User: How can a binder cover a site where aromatic rings and a methionine lie among charged side chains? The target is a bacterial YCII-related domain-containing protein.

Target: METTHVLYLATPPRPSFYMDATPEEYAVIEQHFAFLDGLRQQGKLVLAGPALDGAFGVAILKITDLDEARTIVATDPAVVTGLFTPSLHPLSLGPVTP

Starting binder: MSREERNLQHALDFLERQINKIRDLAPGLYRQLMGAAQRLRRAPPGEKERIIRELERLVRRLEEKGIYLEAAAIAVGVIANSAIVAPAAQ

A model of the two together, with the target as the first chain:
């Protein structure tokens, strides 16, 4: 079974984060979205979004090399600042619904 | 101002910053989105849900034009789940 994608789970600092983020935390989130937009422009981001129950944010990366994904995610401003705790998981995904 | 109201104001401030990014790219949708966001800021709780649905529709129209404003869609979702916006209707 071969790696087709990498799952990037970004755990927020608290379960209530999406309901009570501070202005300083919103500023980091803006940088995080700019980072994701950069990946999208490179064709490396399939989808992203938060679990609204506060469990984590999800990004599906079109990257087959886990070490490459680790290097890239380490540059996410949300990871650099410690706002999000990253977790990376290699995936073998089939076709996406149309 | 309550904690919930402060949190809503922070989410609205963030939303407006995202909308500003499309001012030159989609000026018609920019005006509609900004107008809706500003009305939502002033709206009583009973009117907020309608304005949120309008924001959701407008974000979808951006996506239909190939404009990916994912941060704005997330901000609208956060606002929609706010305690101020979703009172005893649950």
């Amino acid at each position: 079974m071969e790696t087709t994608h990498v799952l990037y789970l970004a755990t927020p600092p608290r379960p209530s984060f999406y309901m009570d983020a501070t202005p300083e935390e919103y500023a980091v989130i803006e940088q995080h979205f700019a980072f994701l937009d950069g990946l999208r422009q490179q064709g490396k981001l399939v989808l992203a979004g938060p679990a609204l129950d506060g469990a984590f944010g999800v990004a599906i990366l079109k990257i087959t090399d886990l070490d490459e994904a680790r290097t890239i995610v380490a540059t996410d401003p949300a990871v650099v600042t410690g706002l999000f705790t990253p977790s990376l998981h290699p995936l073998s995904l089939g076709p996406v619904t149309p | 101002m309550s904690r919930e109201e402060r949190n809503l104001q922070h989410a609205l401030d963030f939303l407006e910053r995202q909308i500003n990014k499309i001012r030159d790219l989609a000026p018609g949708l920019y005006r509609q989105l900004m107008g809706a966001a500003q009305r939502l800021r002033r709206a009583p709780p009973g009117e907020k849900e309608r304005i949120i649905r309008e924001l959701e529709r407008l974000v979808r129209r951006l996506e239909e034009k190939g404009i990916y404003l994912e941060a704005a869609a997330i901000a609208v979702g956060v606002i929609a789940n706010s305690a101020i916006v979703a009172p005893a209707a649950q």

Expert: It has to bury nonpolar surface while leaving the charges paired or solvated. Every structure and outcome here is computed, with nothing measured experimentally. Each variant mutates the template, the best binder so far.

User: What do Glu70 to Asp and Val78 to Ala do?

Expert: On binder helix 4, Glu70 forms a salt bridge with target Arg40, and Val78 rests against target Tyr18. The variant is predicted to bind far worse, with no reliable placement. Both shorter side chains may fall short of their partners.

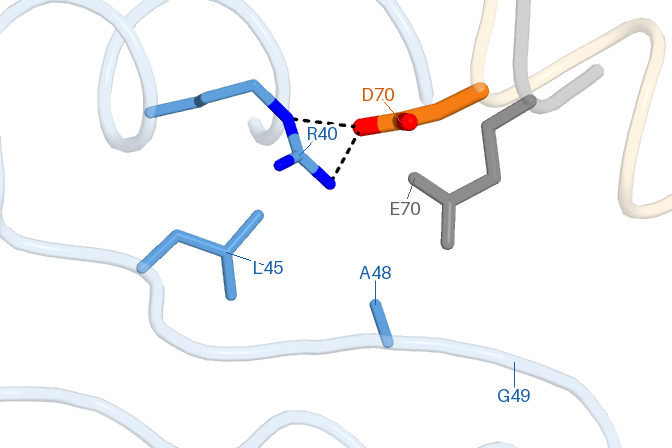
Binder Glu70 to Asp (old side chain gray, new orange) is shown with target Arg40 and Ala48 (blue). In every panel, a dashed line is a polar contact in that particular model; the text goes by what most predictions agree on, which may be fewer bonds.

User: And Asn7 to Lys with His10 to Phe?

Expert: On binder helix 1, Asn7 hydrogen-bonds to the backbone of target Met19, while His10 meets target Pro23 and Tyr26. The modelled interaction gets much weaker and the pose uncertain, possibly through loss of that hydrogen bond.

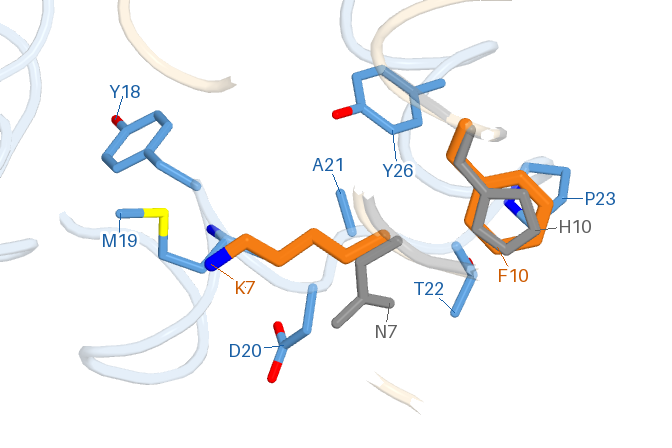
Asn7 to Lys and His10 to Phe are overlaid near target Met19 and Tyr26.

User: Ala11 to Val with Val78 to Ile?

Expert: Ala11 grazes target Tyr26, and Val78 contacts target Tyr18. This pair is far inferior by the score and yields no dependable complex. The added bulk may fit poorly.

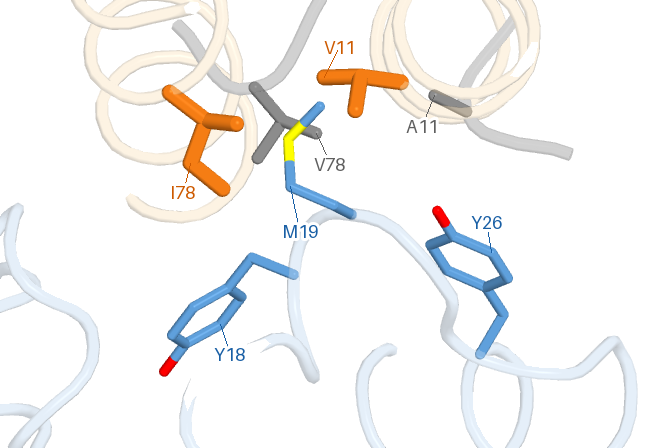
Ala11 to Val and Val78 to Ile appear with target Tyr18 and Tyr26.

User: Ala11 to Ile with Glu70 to Asp?

Expert: These alter the light touch on target Tyr26 and the bridge to target Arg40. The variant underperforms badly in silico. Without a trustworthy pose, the two effects cannot be separated.

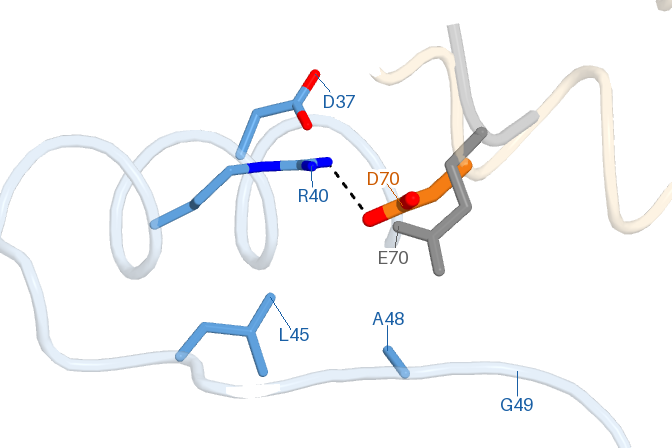
Glu70 to Asp appears with target Asp37 and Arg40.

User: What about Gln18 to His, Glu70 to Gln and Val78 to Arg?

Expert: Gln18 skims target Glu30, while the others meet target Arg40 and Tyr18. Predicted binding is far worse, and placement is uncertain. Putting a charge at a nonpolar contact could contribute.

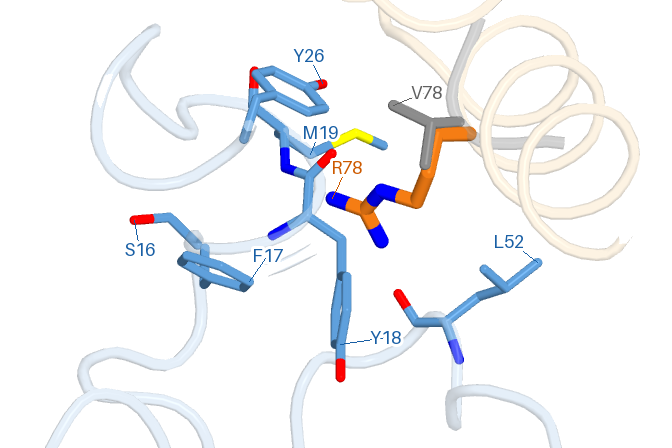
Val78 to Arg is overlaid near target Tyr18 and Met19.

User: Arg17 to Tyr, Gln18 to His and Glu70 to Lys?

Expert: Arg17 pairs with target Glu30, which Gln18 brushes, and Glu70 pairs with target Arg40. The modelled interaction weakens sharply, leaving no clear pose. Removing both salt bridges together is a plausible cause.

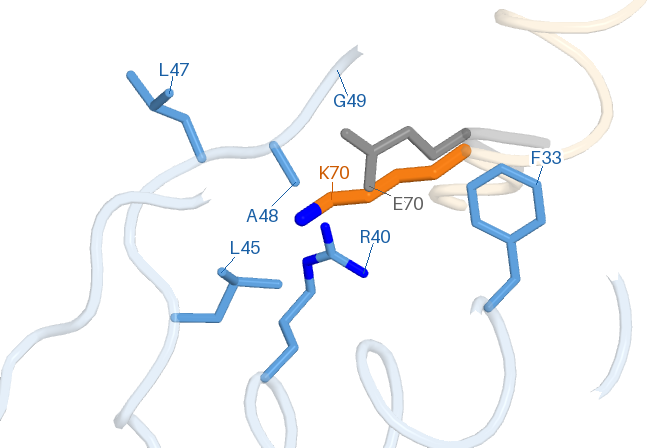
Glu70 to Lys is overlaid near target Phe33 and Arg40.

User: Phe14 to Leu, Glu70 to Arg and Ser82 to Thr?

Expert: Phe14 lies across target Tyr26, Ile29, Glu30 and Phe33, Glu70 bridges to target Arg40, and Ser82 scarcely reaches target Met19. By the score, the variant is far inferior. Its pose is unresolved, but leucine may cover less surface than the ring.

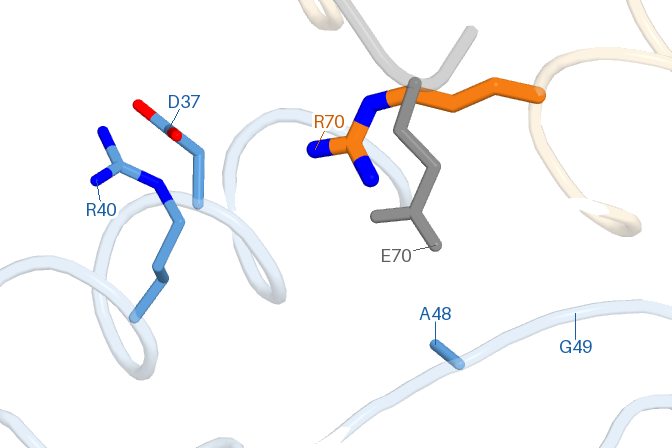
Glu70 to Arg appears with target Asp37 and Arg40.

User: His10 to Asn with Pro87 to Lys?

Expert: His10 sits against target Pro23 and Tyr26, whereas Pro87 has no lasting contact. This variant is predicted to bind better and becomes the template. Asn10 keeps both partners and Lys87 gains none, so contacts do not explain the improvement. Replacing proline might steady helix 4.

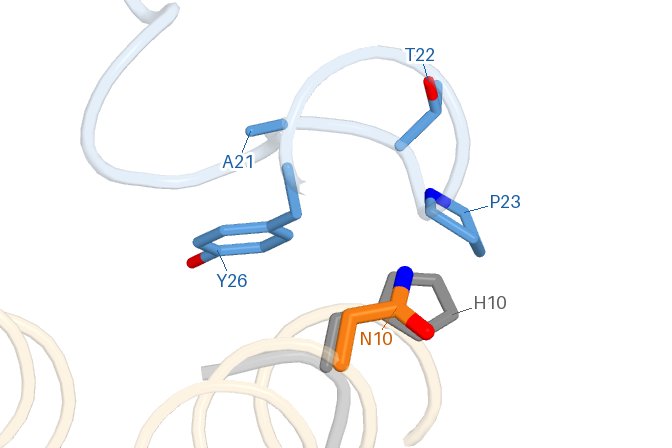
His10 to Asn appears with target Pro23 and Tyr26.

User: Phe14 to Lys with Ala71 to Val?

Expert: Both original residues touch target Phe33, and Phe14 also covers target Tyr26, Ile29 and Glu30. The pair greatly underperforms in silico, without a credible pose. Lysine is probably a poor substitute on this largely nonpolar patch.

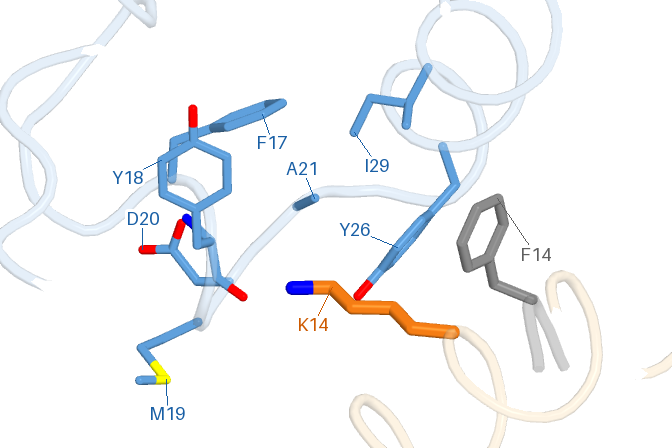
Phe14 to Lys is overlaid near target Tyr26 and Ile29.

User: How about Tyr68 to Glu, Ala72 to Asp and Ile84 to Met?

Expert: None of these helix 4 residues consistently touches the target. The modelled interaction gets much stronger, and all three mutations enter the template.

The binder shifts, placing Asp72 against target Phe33, Gly49 and Pro50, and Met84 against target Met19. Binder Leu69 gains target Phe33 and Leu36, and binder Gln18 settles against target Glu30. Meanwhile, binder Phe14, Ala71 and Ile74 leave target Phe33, and Glu68 has no steady partner. The gain likely reflects this reseating, though no single mutation can be credited.

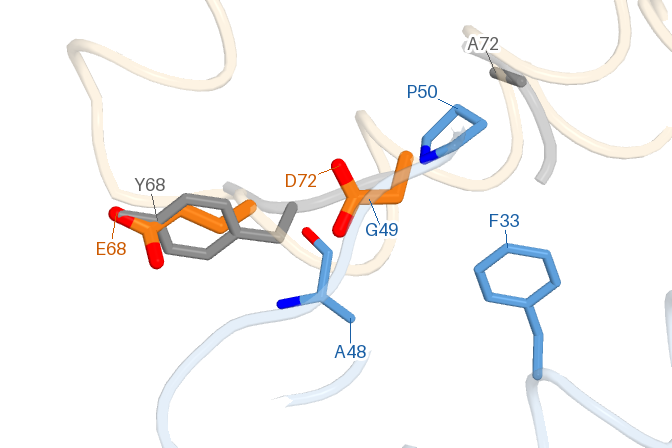
Ala72 to Asp and Tyr68 to Glu are overlaid with target Phe33, Gly49 and Pro50.

User: Arg17 to His with Asp72 to Glu?

Expert: Arg17 bridges to target Glu30, and Asp72 nestles against target Phe33, Gly49 and Pro50. The result is far inferior by the score. The binder moves, neither new residue holds a contact, and helix 1 loses packing against target Met19 and Glu30. Histidine may be too short and weakly charged, and glutamate too long.

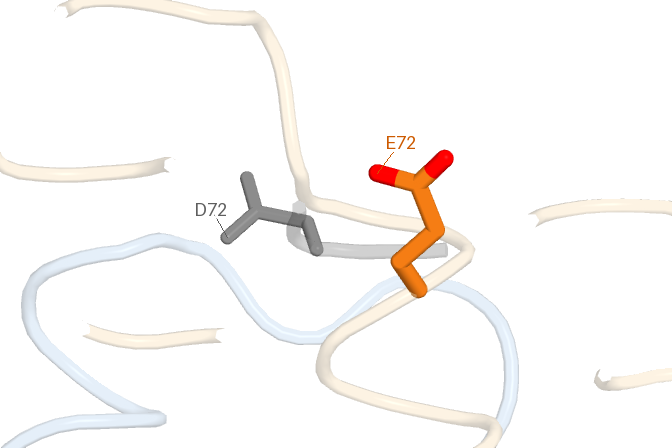
Asp72 to Glu is overlaid, with no target residue close enough to draw.

User: Gln18 to Asn, Lys21 to Arg and Ala73 to Met?

Expert: Gln18 touches target Glu30, Lys21 forms a salt bridge with it, and Ala73 faces target Phe33. Binding is predicted to be much worse, with no settled placement. Methionine may crowd the ring, although the two conservative mutations could also matter.

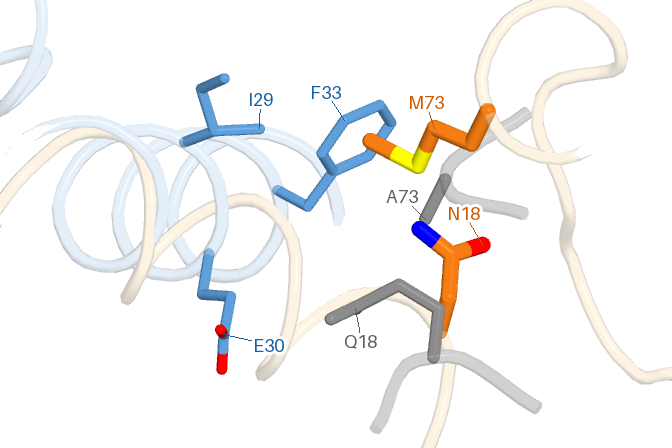
Ala73 to Met and Gln18 to Asn are overlaid near target Glu30 and Phe33.

User: Asn7 to Asp, Phe14 to Trp and Ala80 to Pro?

Expert: Asn7 contacts target Met19 and Asp20, Phe14 covers target Tyr26, Ile29 and Glu30, and Ala80 meets target Tyr18. In silico, this variant underperforms severely and lacks a reliable pose. Charge repulsion, an oversized ring and a kinked helix are all possible causes.

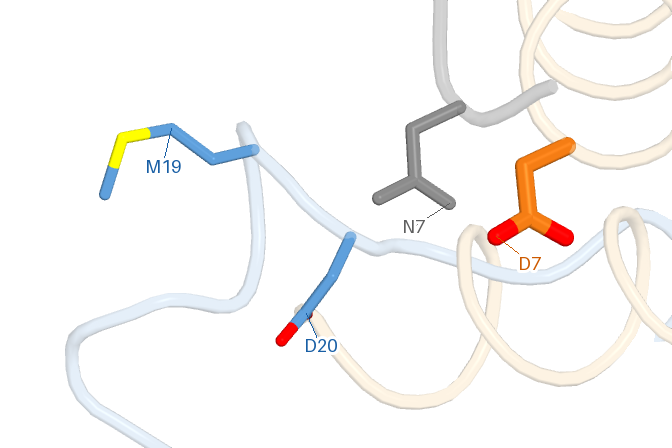
Asn7 to Asp is overlaid near target Met19 and Asp20.

User: Asn10 to Leu with Lys21 to Ile?

Expert: Asn10 lies against target Pro23 and Tyr26, while Lys21 pairs with target Glu30. The modelled interaction becomes far weaker and its geometry uncertain. Isoleucine cannot form the salt bridge, which may be part of the reason.

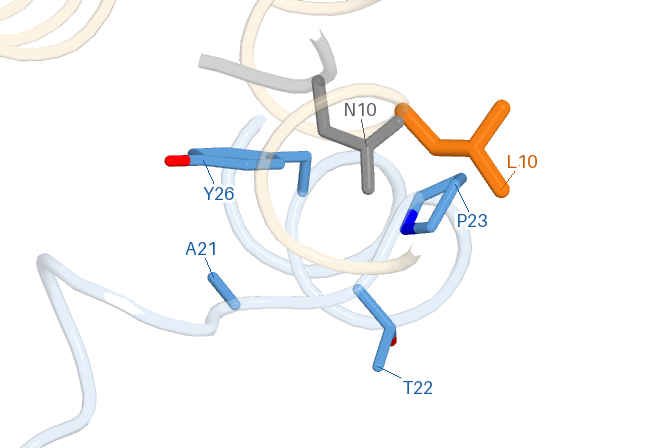
Asn10 to Leu is overlaid near target Pro23 and Tyr26.

User: Glu70 to Lys, Met84 to Phe and Lys87 to Arg?

Expert: Glu70 bridges to target Arg40 but lies near the like-charged target Asp37. Met84 and Lys87 both touch target Met19 in this template. Predicted binding is about the same, so the template stays. Lys70 has no steady partner, while Phe84 and Arg87 remain on target Met19, joined by binder Ala83. Relieved repulsion or extra packing may offset the lost bridge.

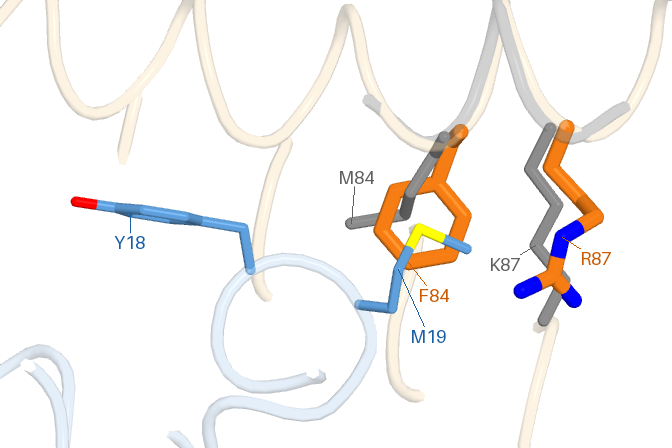
Met84 to Phe and Lys87 to Arg appear with target Tyr18 and Met19.

User: Asn10 to Tyr, Ala11 to Tyr and Asp72 to Asn?

Expert: Asn10 and, faintly, Ala11 touch target Tyr26, while Asp72 meets target Phe33, Gly49 and Pro50. The variant is far inferior by the score, with no convincing pose. Two added rings may crowd helix 1, obscuring any effect of neutralizing Asp72.

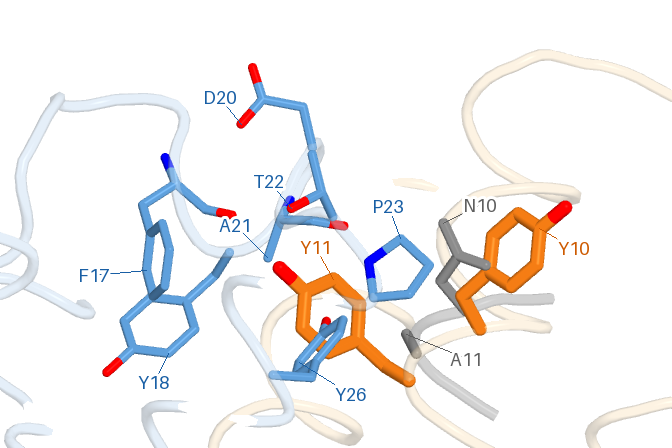
Asn10 to Tyr and Ala11 to Tyr are overlaid near target Pro23 and Tyr26.

User: Leu69 to Tyr with Ala80 to Leu?

Expert: Leu69 fits among target Phe33, Leu36, Asp37, Arg40 and Leu45, and Ala80 touches target Tyr18. This pair is predicted to bind far worse. Tyr69 keeps only target Phe33 and Asp37, and the salt bridges from binder Lys21 and Glu70 disappear. Although Leu80 adds target Tyr26 and binder Phe14 regains target Phe33, the larger side chains may disturb the overall fit.

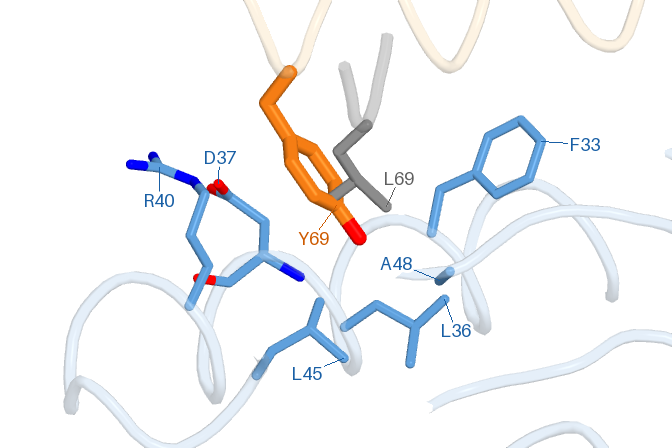
Leu69 to Tyr appears with target Phe33, Leu36 and Asp37.

User: Ala11 to Gln with Asp72 to Leu?

Expert: Ala11 brushes target Tyr26, and Asp72 rests on target Phe33, Gly49 and Pro50. The modelled interaction gets weaker. Gln11 hydrogen-bonds to the backbone of target Met19, but Leu72 holds no contact. Binder Leu69 leaves target Phe33 and Leu36, while binder Phe14, Ala71 and Ile74 return to that ring. This resembles the starting arrangement, suggesting that Asp72 helps maintain the shifted one.

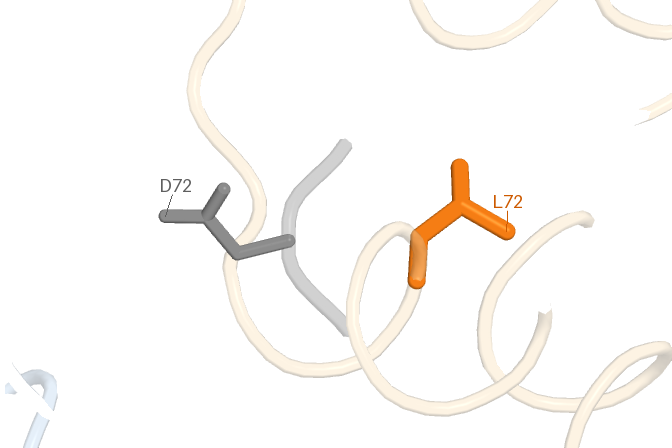
Asp72 to Leu is overlaid, with no target residue near enough to show.

User: Which design is best overall?

Expert: The template carrying His10 to Asn, Tyr68 to Glu, Ala72 to Asp, Ile84 to Met and Pro87 to Lys is predicted to bind far better than the start, with a confidently modelled interface.

Final binder: MSREERNLQNALDFLERQINKIRDLAPGLYRQLMGAAQRLRRAPPGEKERIIRELERLVRRLEEKGIELEADAIAVGVIANSAMVAKAAQ

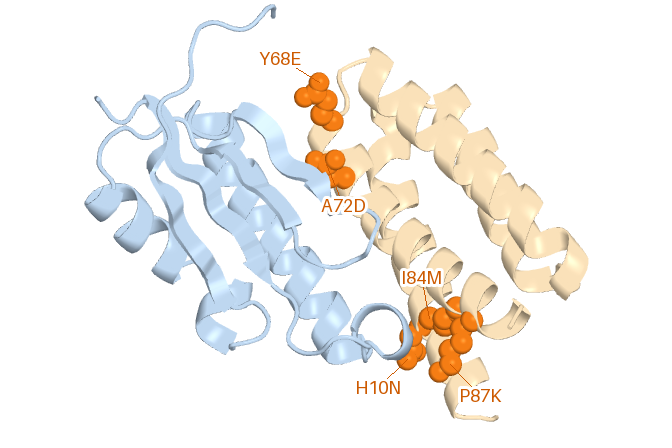
The final complex shows the target in pale blue, the binder in pale orange and mutated side chains as orange spheres.

User: What does this target want from a binder?

Expert: On binder helix 1, the predictions favor Asn7 for the backbone of target Met19, compact residues at 10 and 11, Phe14 over target Tyr26 and Ile29, and positive Arg17 and Lys21 beside target Glu30.

On helix 4, they favor Leu69, short Asp72 and small Ala73 around target Phe33. Binder Val76, Ile79 and Ala80 give target Tyr18 nonpolar cover, and methionine or phenylalanine at 84 suits target Met19. The salt bridge from binder Glu70 appears dispensable in this arrangement.

The predictions discourage bulk at binder positions 10, 11, 69, 73 and 80, replacing Phe14 or Asp72, and removing the charges facing target Glu30. Because the mutations all come in groups, each preference remains an inference.